# Shaping a minibinder against a KARI Rossmann domain protein

The target is a KARI N-terminal Rossmann domain-containing protein from Methanomicrobium; the sequence used may represent just one domain.

Target sequence: MINRDVLSDYFAQNCGGRIAGVIGYGAEGAVCAECLRGAGINAVVGVRPGPSWERASTAGFEVYFISDAVAMSDIVLITHPPAIFEAIFPRFVRPFLRAGQELWFLDSNCLLLLHPDCPRRDEFALPEGVKIRIVGTDDFC

Starting binder, 76 residues: MTKEERLAERVRKKLIEIVKELGQEGMVEVVEKAFAEIPNVNIATQKVLRTLLKEFGVSIPTLSKIMKIIDELYAQ

This is the structural model for those sequences.
């Protein structure tokens, strides 16, 4: 679990001037959204309708369907663990990605699903021009 | 008919049933237009749900129920 001050500094250094879409609003998603806001980054929350939508809205974030948050963001920040990422990506994220976006992962194990040898690689293949980053690193993958 | 095309047809029909029960004028047309214009079932479905939320004011709890019903069709 990343220290909040470290995370806020990371976002301030890497996200300026862009819209960050926080995909998921569980414990980690909420921390990410709060740290983005504390760093002055324009952040929106993308979740399915339900309790997390209501919690994020009550916390003062703009809340959208996952697909809408993906489409409107420059940085798509996946805060889910691998199992949830696997369930939502083909339906709610992949169809809405476009060239020029960055796909950021809080949990680097999600990258295993993007590996060329993964059985479901066709469902997780990224469109051309989308870069991948692991939160906390200085380089793109 | 491809597997994806069969899924789209099932989702379209189910959404039509659902919006008829909601009973607001124009909702059926929203579903039919989205699925006629958009081949990708995921994109068409999300356009319908966004329109139901933004233009028809369908509540978040109701949309949650709708999405759970649609999820079951993806599992088939």
């Amino acid at each position: 679990m990343i220290n909040r001050d470290v995370l806020s500094d990371y976002f301030a250094q890497n996200c300026g001037g862009r819209i960050a879409g926080v995909i998921g609003y569980g414990a980690e998603g909420a921390v990410c959204a709060e740290c983005l806001r504390g760093a002055g980054i324009n952040a929106v929350v993308g979740v399915r309708p339900g309790p997390s939508w209501e919690r994020a809205s009550t916390a003062g974030f703009e809340v959208y369907f996952i697909s809408d948050a993906v489409a409107m963001s420059d940085i798509v920040l996946i805060t889910h663990p691998p199992a949830i990422f696997e369930a939502i990506f083909p339906r709610f994220v992949r169809p809405f990605l476009r060239a020029g976006q960055e796909l950021w992962f809080l949990d680097s194990n999600c990258l295993l699903l993007l590996h060329p040898d993964c059985p479901r690689r066709d469902e997780f293949a990224l469109p051309e021009g989308v870069k991948i980053r692991i939160v906390g690193t200085d380089d793109f993958c | 008919m491809t597997k994806e095309e069969r899924l789209a047809e099932r989702v379209r029909k189910k959404l039509i049933e659902i919006v008829k029960e909601l009973g607001q004028e124009g909702m059926v047309e929203v579903v039919e237009k989205a699925f006629a214009e958009i081949p990708n079932v995921n994109i068409a479905t999300q356009k319908v749900l966004r329109t139901l939320l933004k233009e028809f004011g369908v509540s978040i709890p109701t949309l949650s129920k709708i999405m759970k019903i649609i999820d079951e069709l993806y599992a088939q």

The target site combines aromatic residues (W53, F65, F92, F96), a loop (R48, P49, G50) and further charged side chains (E54, D68, R91). The binder faces it with helices 3 and 4.

All structures and changes in binding described here are computed, and none has been checked by experiment. Each mutant is built on and compared with the template, the best design so far. Residues belong to the binder unless assigned to the target.

## The salt bridges and the target loop

The first mutant pairs R50->K with D71->S, and predicted affinity falls sharply. In the template, R50 forms a salt bridge with target D68, and D71 with target R48 and R91. The mutant cannot be placed reliably. Lysine keeps its predecessor's charge while serine does not, making D71->S the likelier cause, though neither is tested alone.

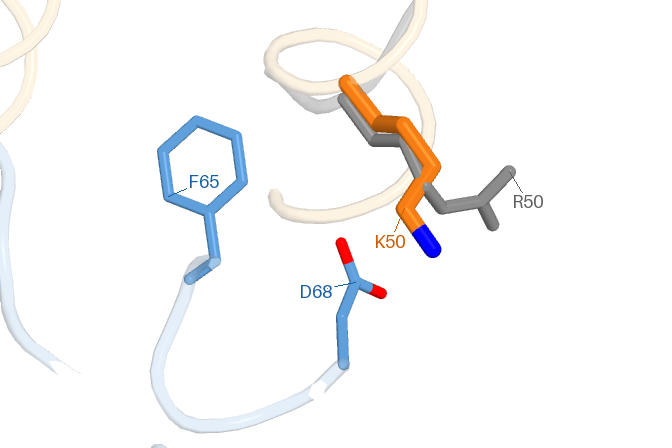
R50->K near target F65 and D68, overlaid on the template's pose, with the old side chain gray, the new orange and target residues blue. Each close-up shows one of several predicted models, with close polar atoms joined by dashes; the text goes by what most predictions agree on, which may be fewer bonds.

With R50->Y and S64->Q, predicted affinity again drops steeply. Tyrosine cannot form the salt bridge to target D68, and glutamine may be too long to copy serine's hydrogen bond to the target P49 backbone. No dependable pose emerges to check either idea.

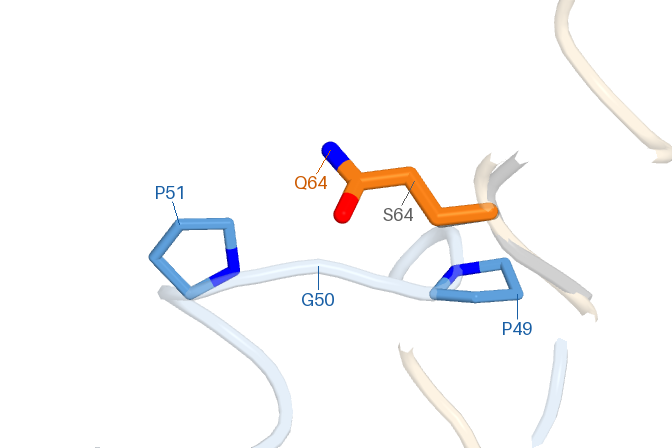
S64->Q beside target P49, G50 and P51.

The single mutation M67->D raises predicted affinity. Methionine on helix 4 rests against target R48, P49 and F92; aspartate trades that packing for a salt bridge with the same arginine. A negative charge appears to suit this positive patch. Elsewhere, N42 gains a hydrogen bond to target R91, and I60 and P61 reach target E54. This mutant becomes the template.

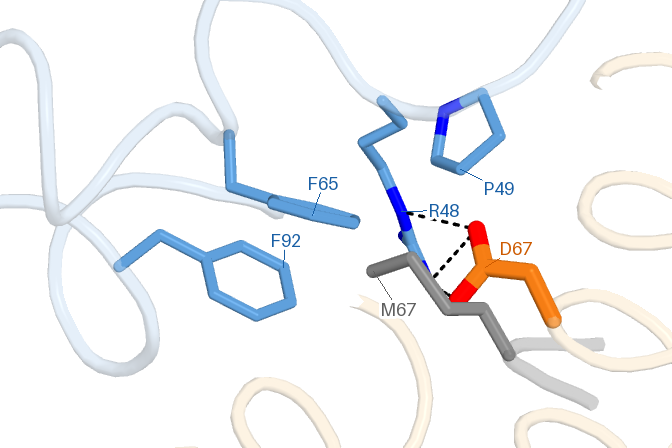
M67->D among target R48, P49, F65 and F92.

Combining N42->L with L63->D lowers predicted affinity greatly, and leaves the binding mode uncertain. Leucine cannot make asparagine's side-chain hydrogen bond to target R91, while aspartate puts a charge where L63 meets the nonpolar ring of target P49. Either could be costly.

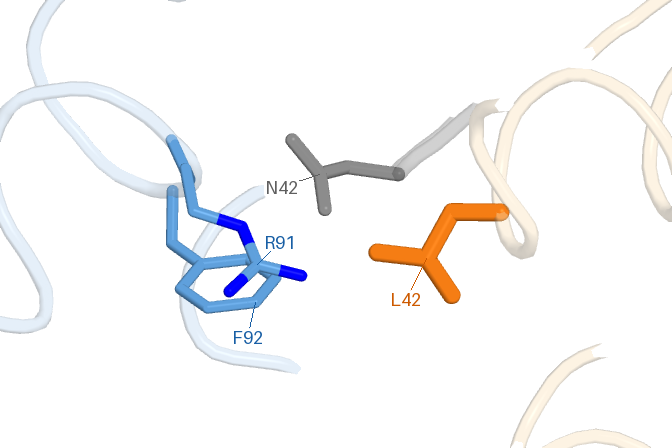
N42->L next to target R91 and F92.

## Along the aromatic surface

Predicted affinity falls a long way with I60->Y. Isoleucine on helix 4 nestles among target P49, G50, W53 and E54. Tyrosine keeps only the tryptophan as a partner, though it adds a hydrogen bond to it. The larger ring probably fits this niche poorly.

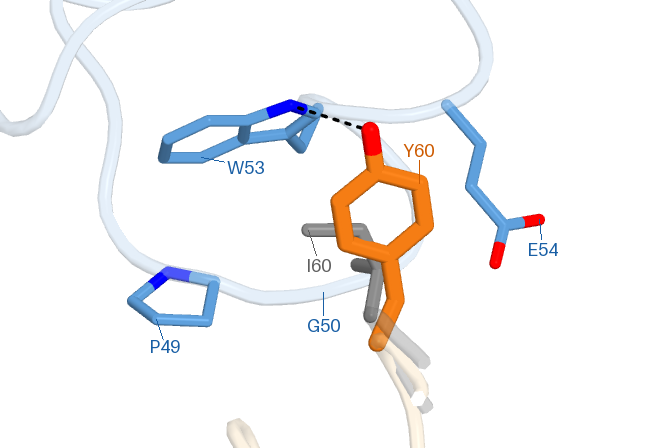
I60->Y with target P49, G50, W53 and E54.

The next mutant carries Q46->K and I60->T, and its predicted affinity falls. K46 retains glutamine's hydrogen bond to target S67 and adds a salt bridge to target D68. T60 hydrogen-bonds to target E54 but lets go of target P49 and G50. The new polar contacts seem not to repay the lost packing.

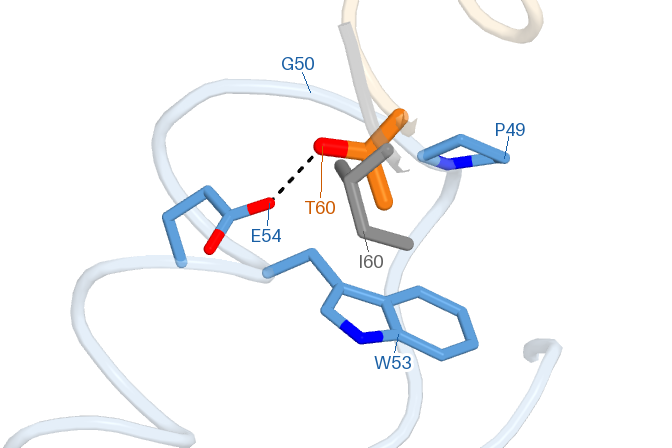
I60->T with target P49, G50, W53 and E54.

I43->P brings a large fall in predicted affinity. Isoleucine touches target F96, whereas the proline mutant finds no convincing placement. Proline lacks a backbone amide hydrogen, so it may distort helix 3 as well as shrinking a hydrophobic contact.

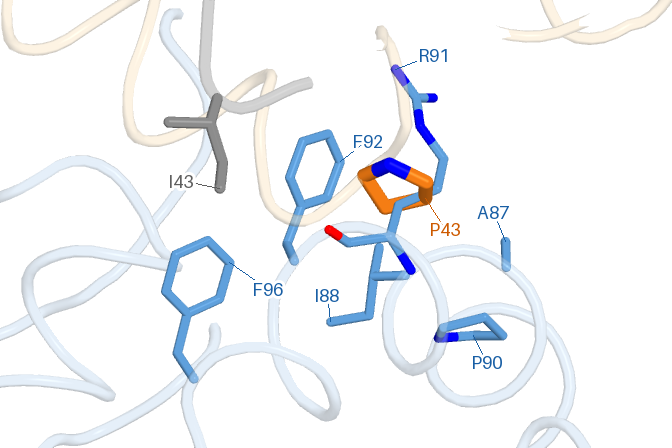
I43->P overlaid on the template's pose, near target P90, R91, F92 and F96.

When Q46->M joins L49->R, predicted affinity declines. M46 lies against target F65, S67 and F96 but loses glutamine's hydrogen bond. R49 still meets target F65, as leucine does, yet brings a positive charge close to target R48, where repulsion is plausible.

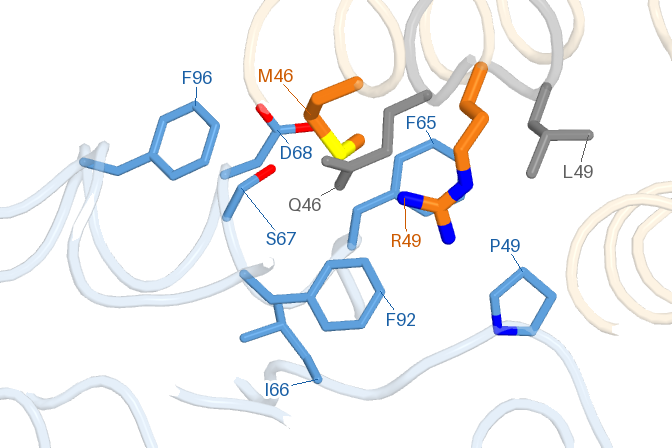
Q46->M and L49->R facing target F65, S67, D68 and F96.

L49->N with I60->S sends predicted affinity far down. Both replace hydrophobic contacts with small polar groups, and the binder adopts another pose: N49 only grazes target I134, and S60 meets target D139 and F140. Losing the packing around target F65 and W53 probably makes the original site less attractive.

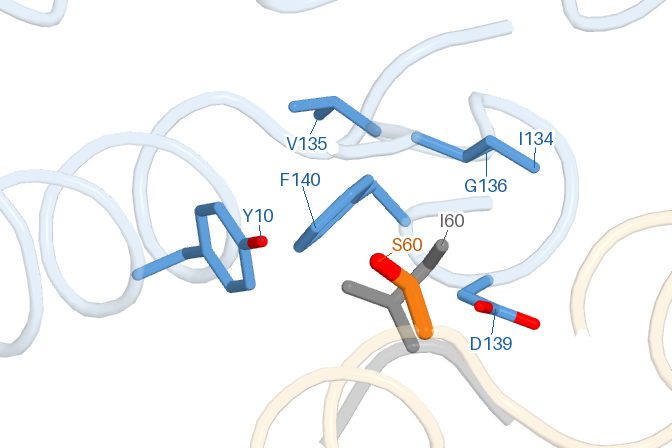
I60->S near target I134, D139 and F140, with the template overlaid on the new pose.

For L53->V plus D67->E, the fall in predicted affinity is also large. L53 on helix 3 leans on target W53, while the shorter valine merely brushes target F65. E67 preserves the salt bridge to target R48, so suspicion rests more on valine, which also tends to disfavor helices.

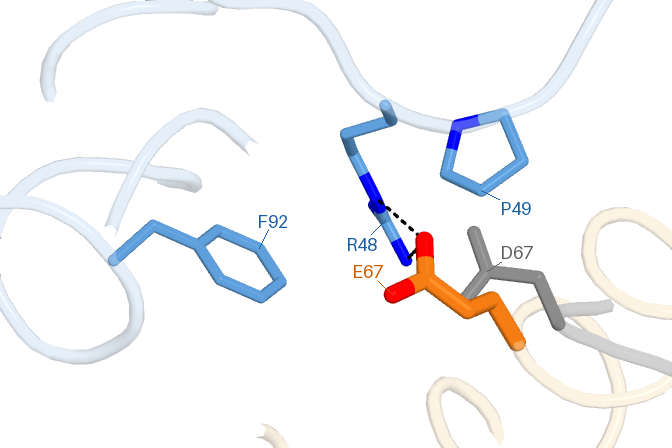
D67->E beside target R48, P49 and F92.

Predicted affinity rises with V11->I and L53->H. Position 11 on helix 1 has no lasting target contact before or after. At position 53, contact shifts from target W53 to F65, perhaps because histidine offers a ring to lie against it. N42 also switches its hydrogen bond to the target P90 backbone, and I43 reaches target P95. Both mutations enter the template, their separate effects unresolved.

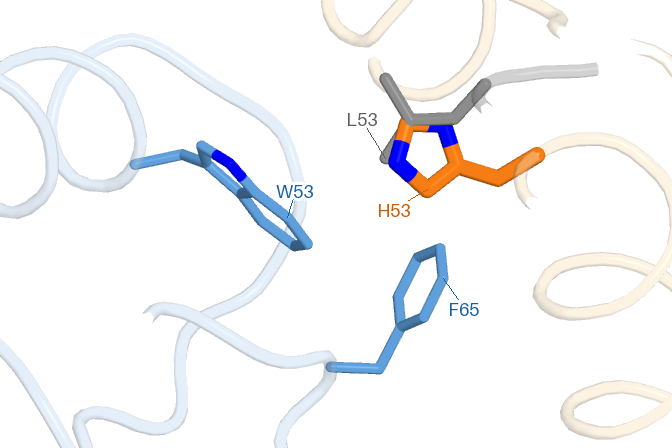
L53->H with target W53 and F65.

## Helix 4 and its neighbors on helix 3

Together, H53->F and D71->I cut predicted affinity sharply. F53 touches target W53 as well as F65, but I71 replaces salt bridges to target R48 and R91 with simple packing against the former. The lost charge pairing is the likelier explanation.

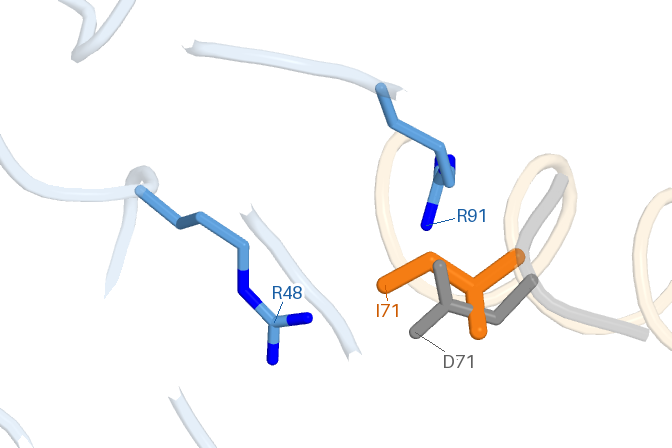
D71->I opposite target R48 and R91.

A mutant with H53->V and Y74->Q shows a steep drop in predicted affinity. Valine loses histidine's hold on target F65, and glutamine scarcely reaches target R91, against which tyrosine rests. Removing either ring could account for the result.

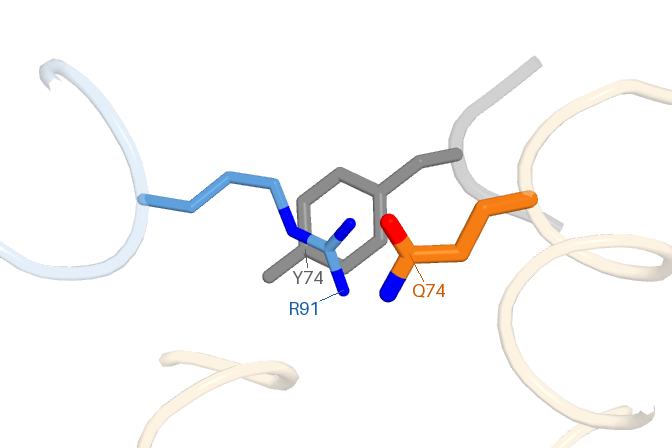
Y74->Q beside target R91.

I11->V with D67->E leaves predicted affinity essentially unchanged, and the template is kept. Position 11 still makes no steady contact, and glutamate maintains the salt bridge to target R48, although H53 slips off target F65. Unless their effects cancel, both mutations are tolerated, which points to position 53 in the earlier mutants involving these sites.

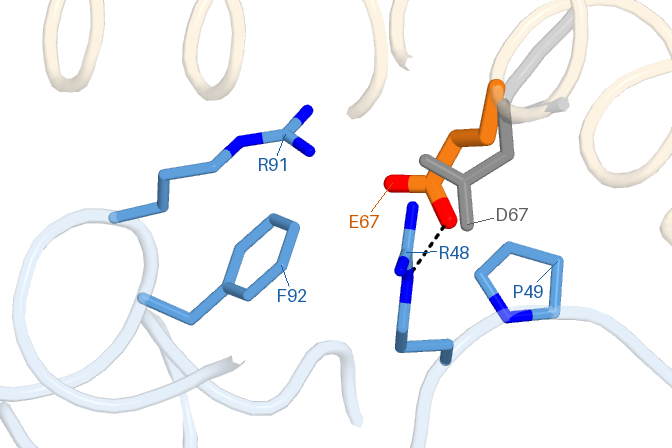
D67->E among target R48, P49, R91 and F92.

With L49->M and S64->E, predicted affinity goes up. Methionine keeps leucine's contact with target F65. Glutamate gives up serine's hydrogen bond to the target P49 backbone and lies along target P49 and G50. These contacts do not clearly explain the gain. Both mutations are carried into the template.

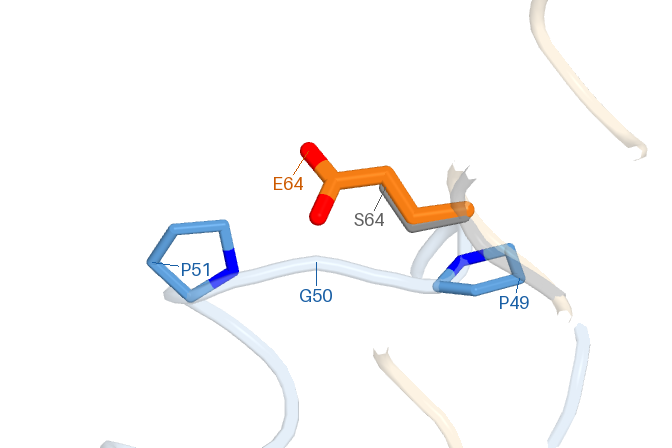
S64->E alongside target P49, G50 and P51.

Pairing L63->Q with Y74->A makes predicted affinity fall heavily. In the template, L63 sits against target P49 and F65, and Y74 against target R91. With one made polar and the other trimmed, no trustworthy pose remains, suggesting that at least one provides important packing.

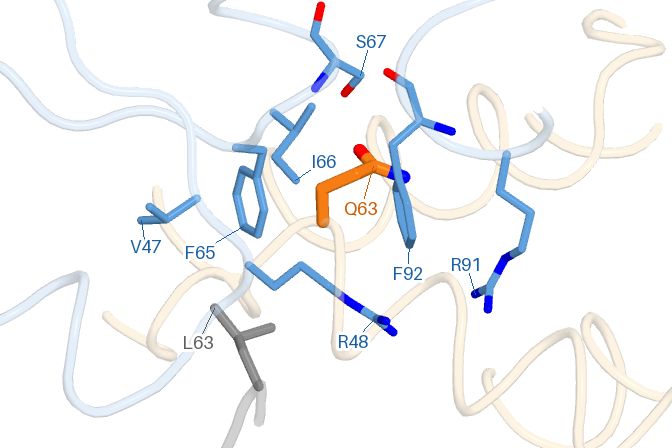
L63->Q overlaid on the template's pose, near target R48, F65 and F92.

I70->R alone lowers predicted affinity markedly. Isoleucine on helix 4 makes only glancing contact with target R91. Arginine reaches target F92 but places its charge near target R48 and R91, and repulsion probably outweighs the added contact.

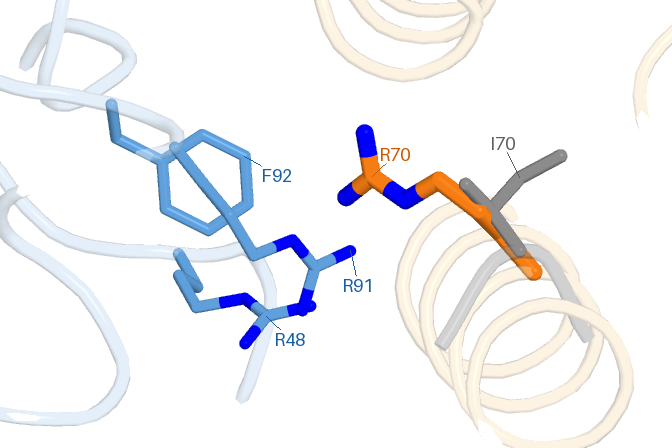
I70->R near target R48, R91 and F92.

## The interface as a whole

The best design carries V11->I, L49->M, L53->H, S64->E and M67->D. Its interface is modeled with confidence, and its predicted affinity is far above that of the starting binder.

Final sequence: MTKEERLAERIRKKLIEIVKELGQEGMVEVVEKAFAEIPNVNIATQKVMRTLHKEFGVSIPTLEKIDKIIDELYAQ

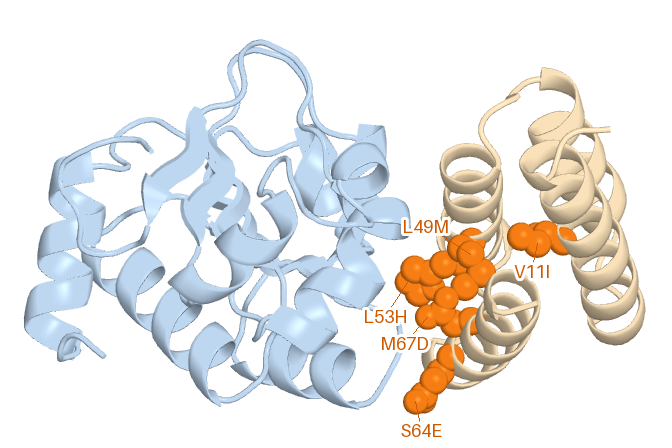
The final complex, with the target pale blue, the binder pale orange and side chains that differ from the start as orange spheres.

The predictions favor an acidic face on helix 4: aspartate or glutamate at 67 for target R48, and aspartate at 71 for target R48 and R91, with Y74 alongside. M67->D is the only gain traced to a single mutation.

They also favor well-fitted nonpolar side chains: I43 against target P95 and F96, methionine or leucine at 49 against target F65, and I60 and L63 around target P49. Histidine at 53 and glutamate at 64 appear suitable, though each arrives with a second mutation. N42 at the target P90 backbone, Q46 near target S67 and R50 paired with target D68 complete the interface.

The same predictions argue against positive charge near the target arginines, proline at 43 and tyrosine at 60. Paired mutations give less direct warnings against small polar residues at 60, valine at 53 and removing the charge at 71. On this surface, an extra hydrogen bond does not appear worth the loss of close packing.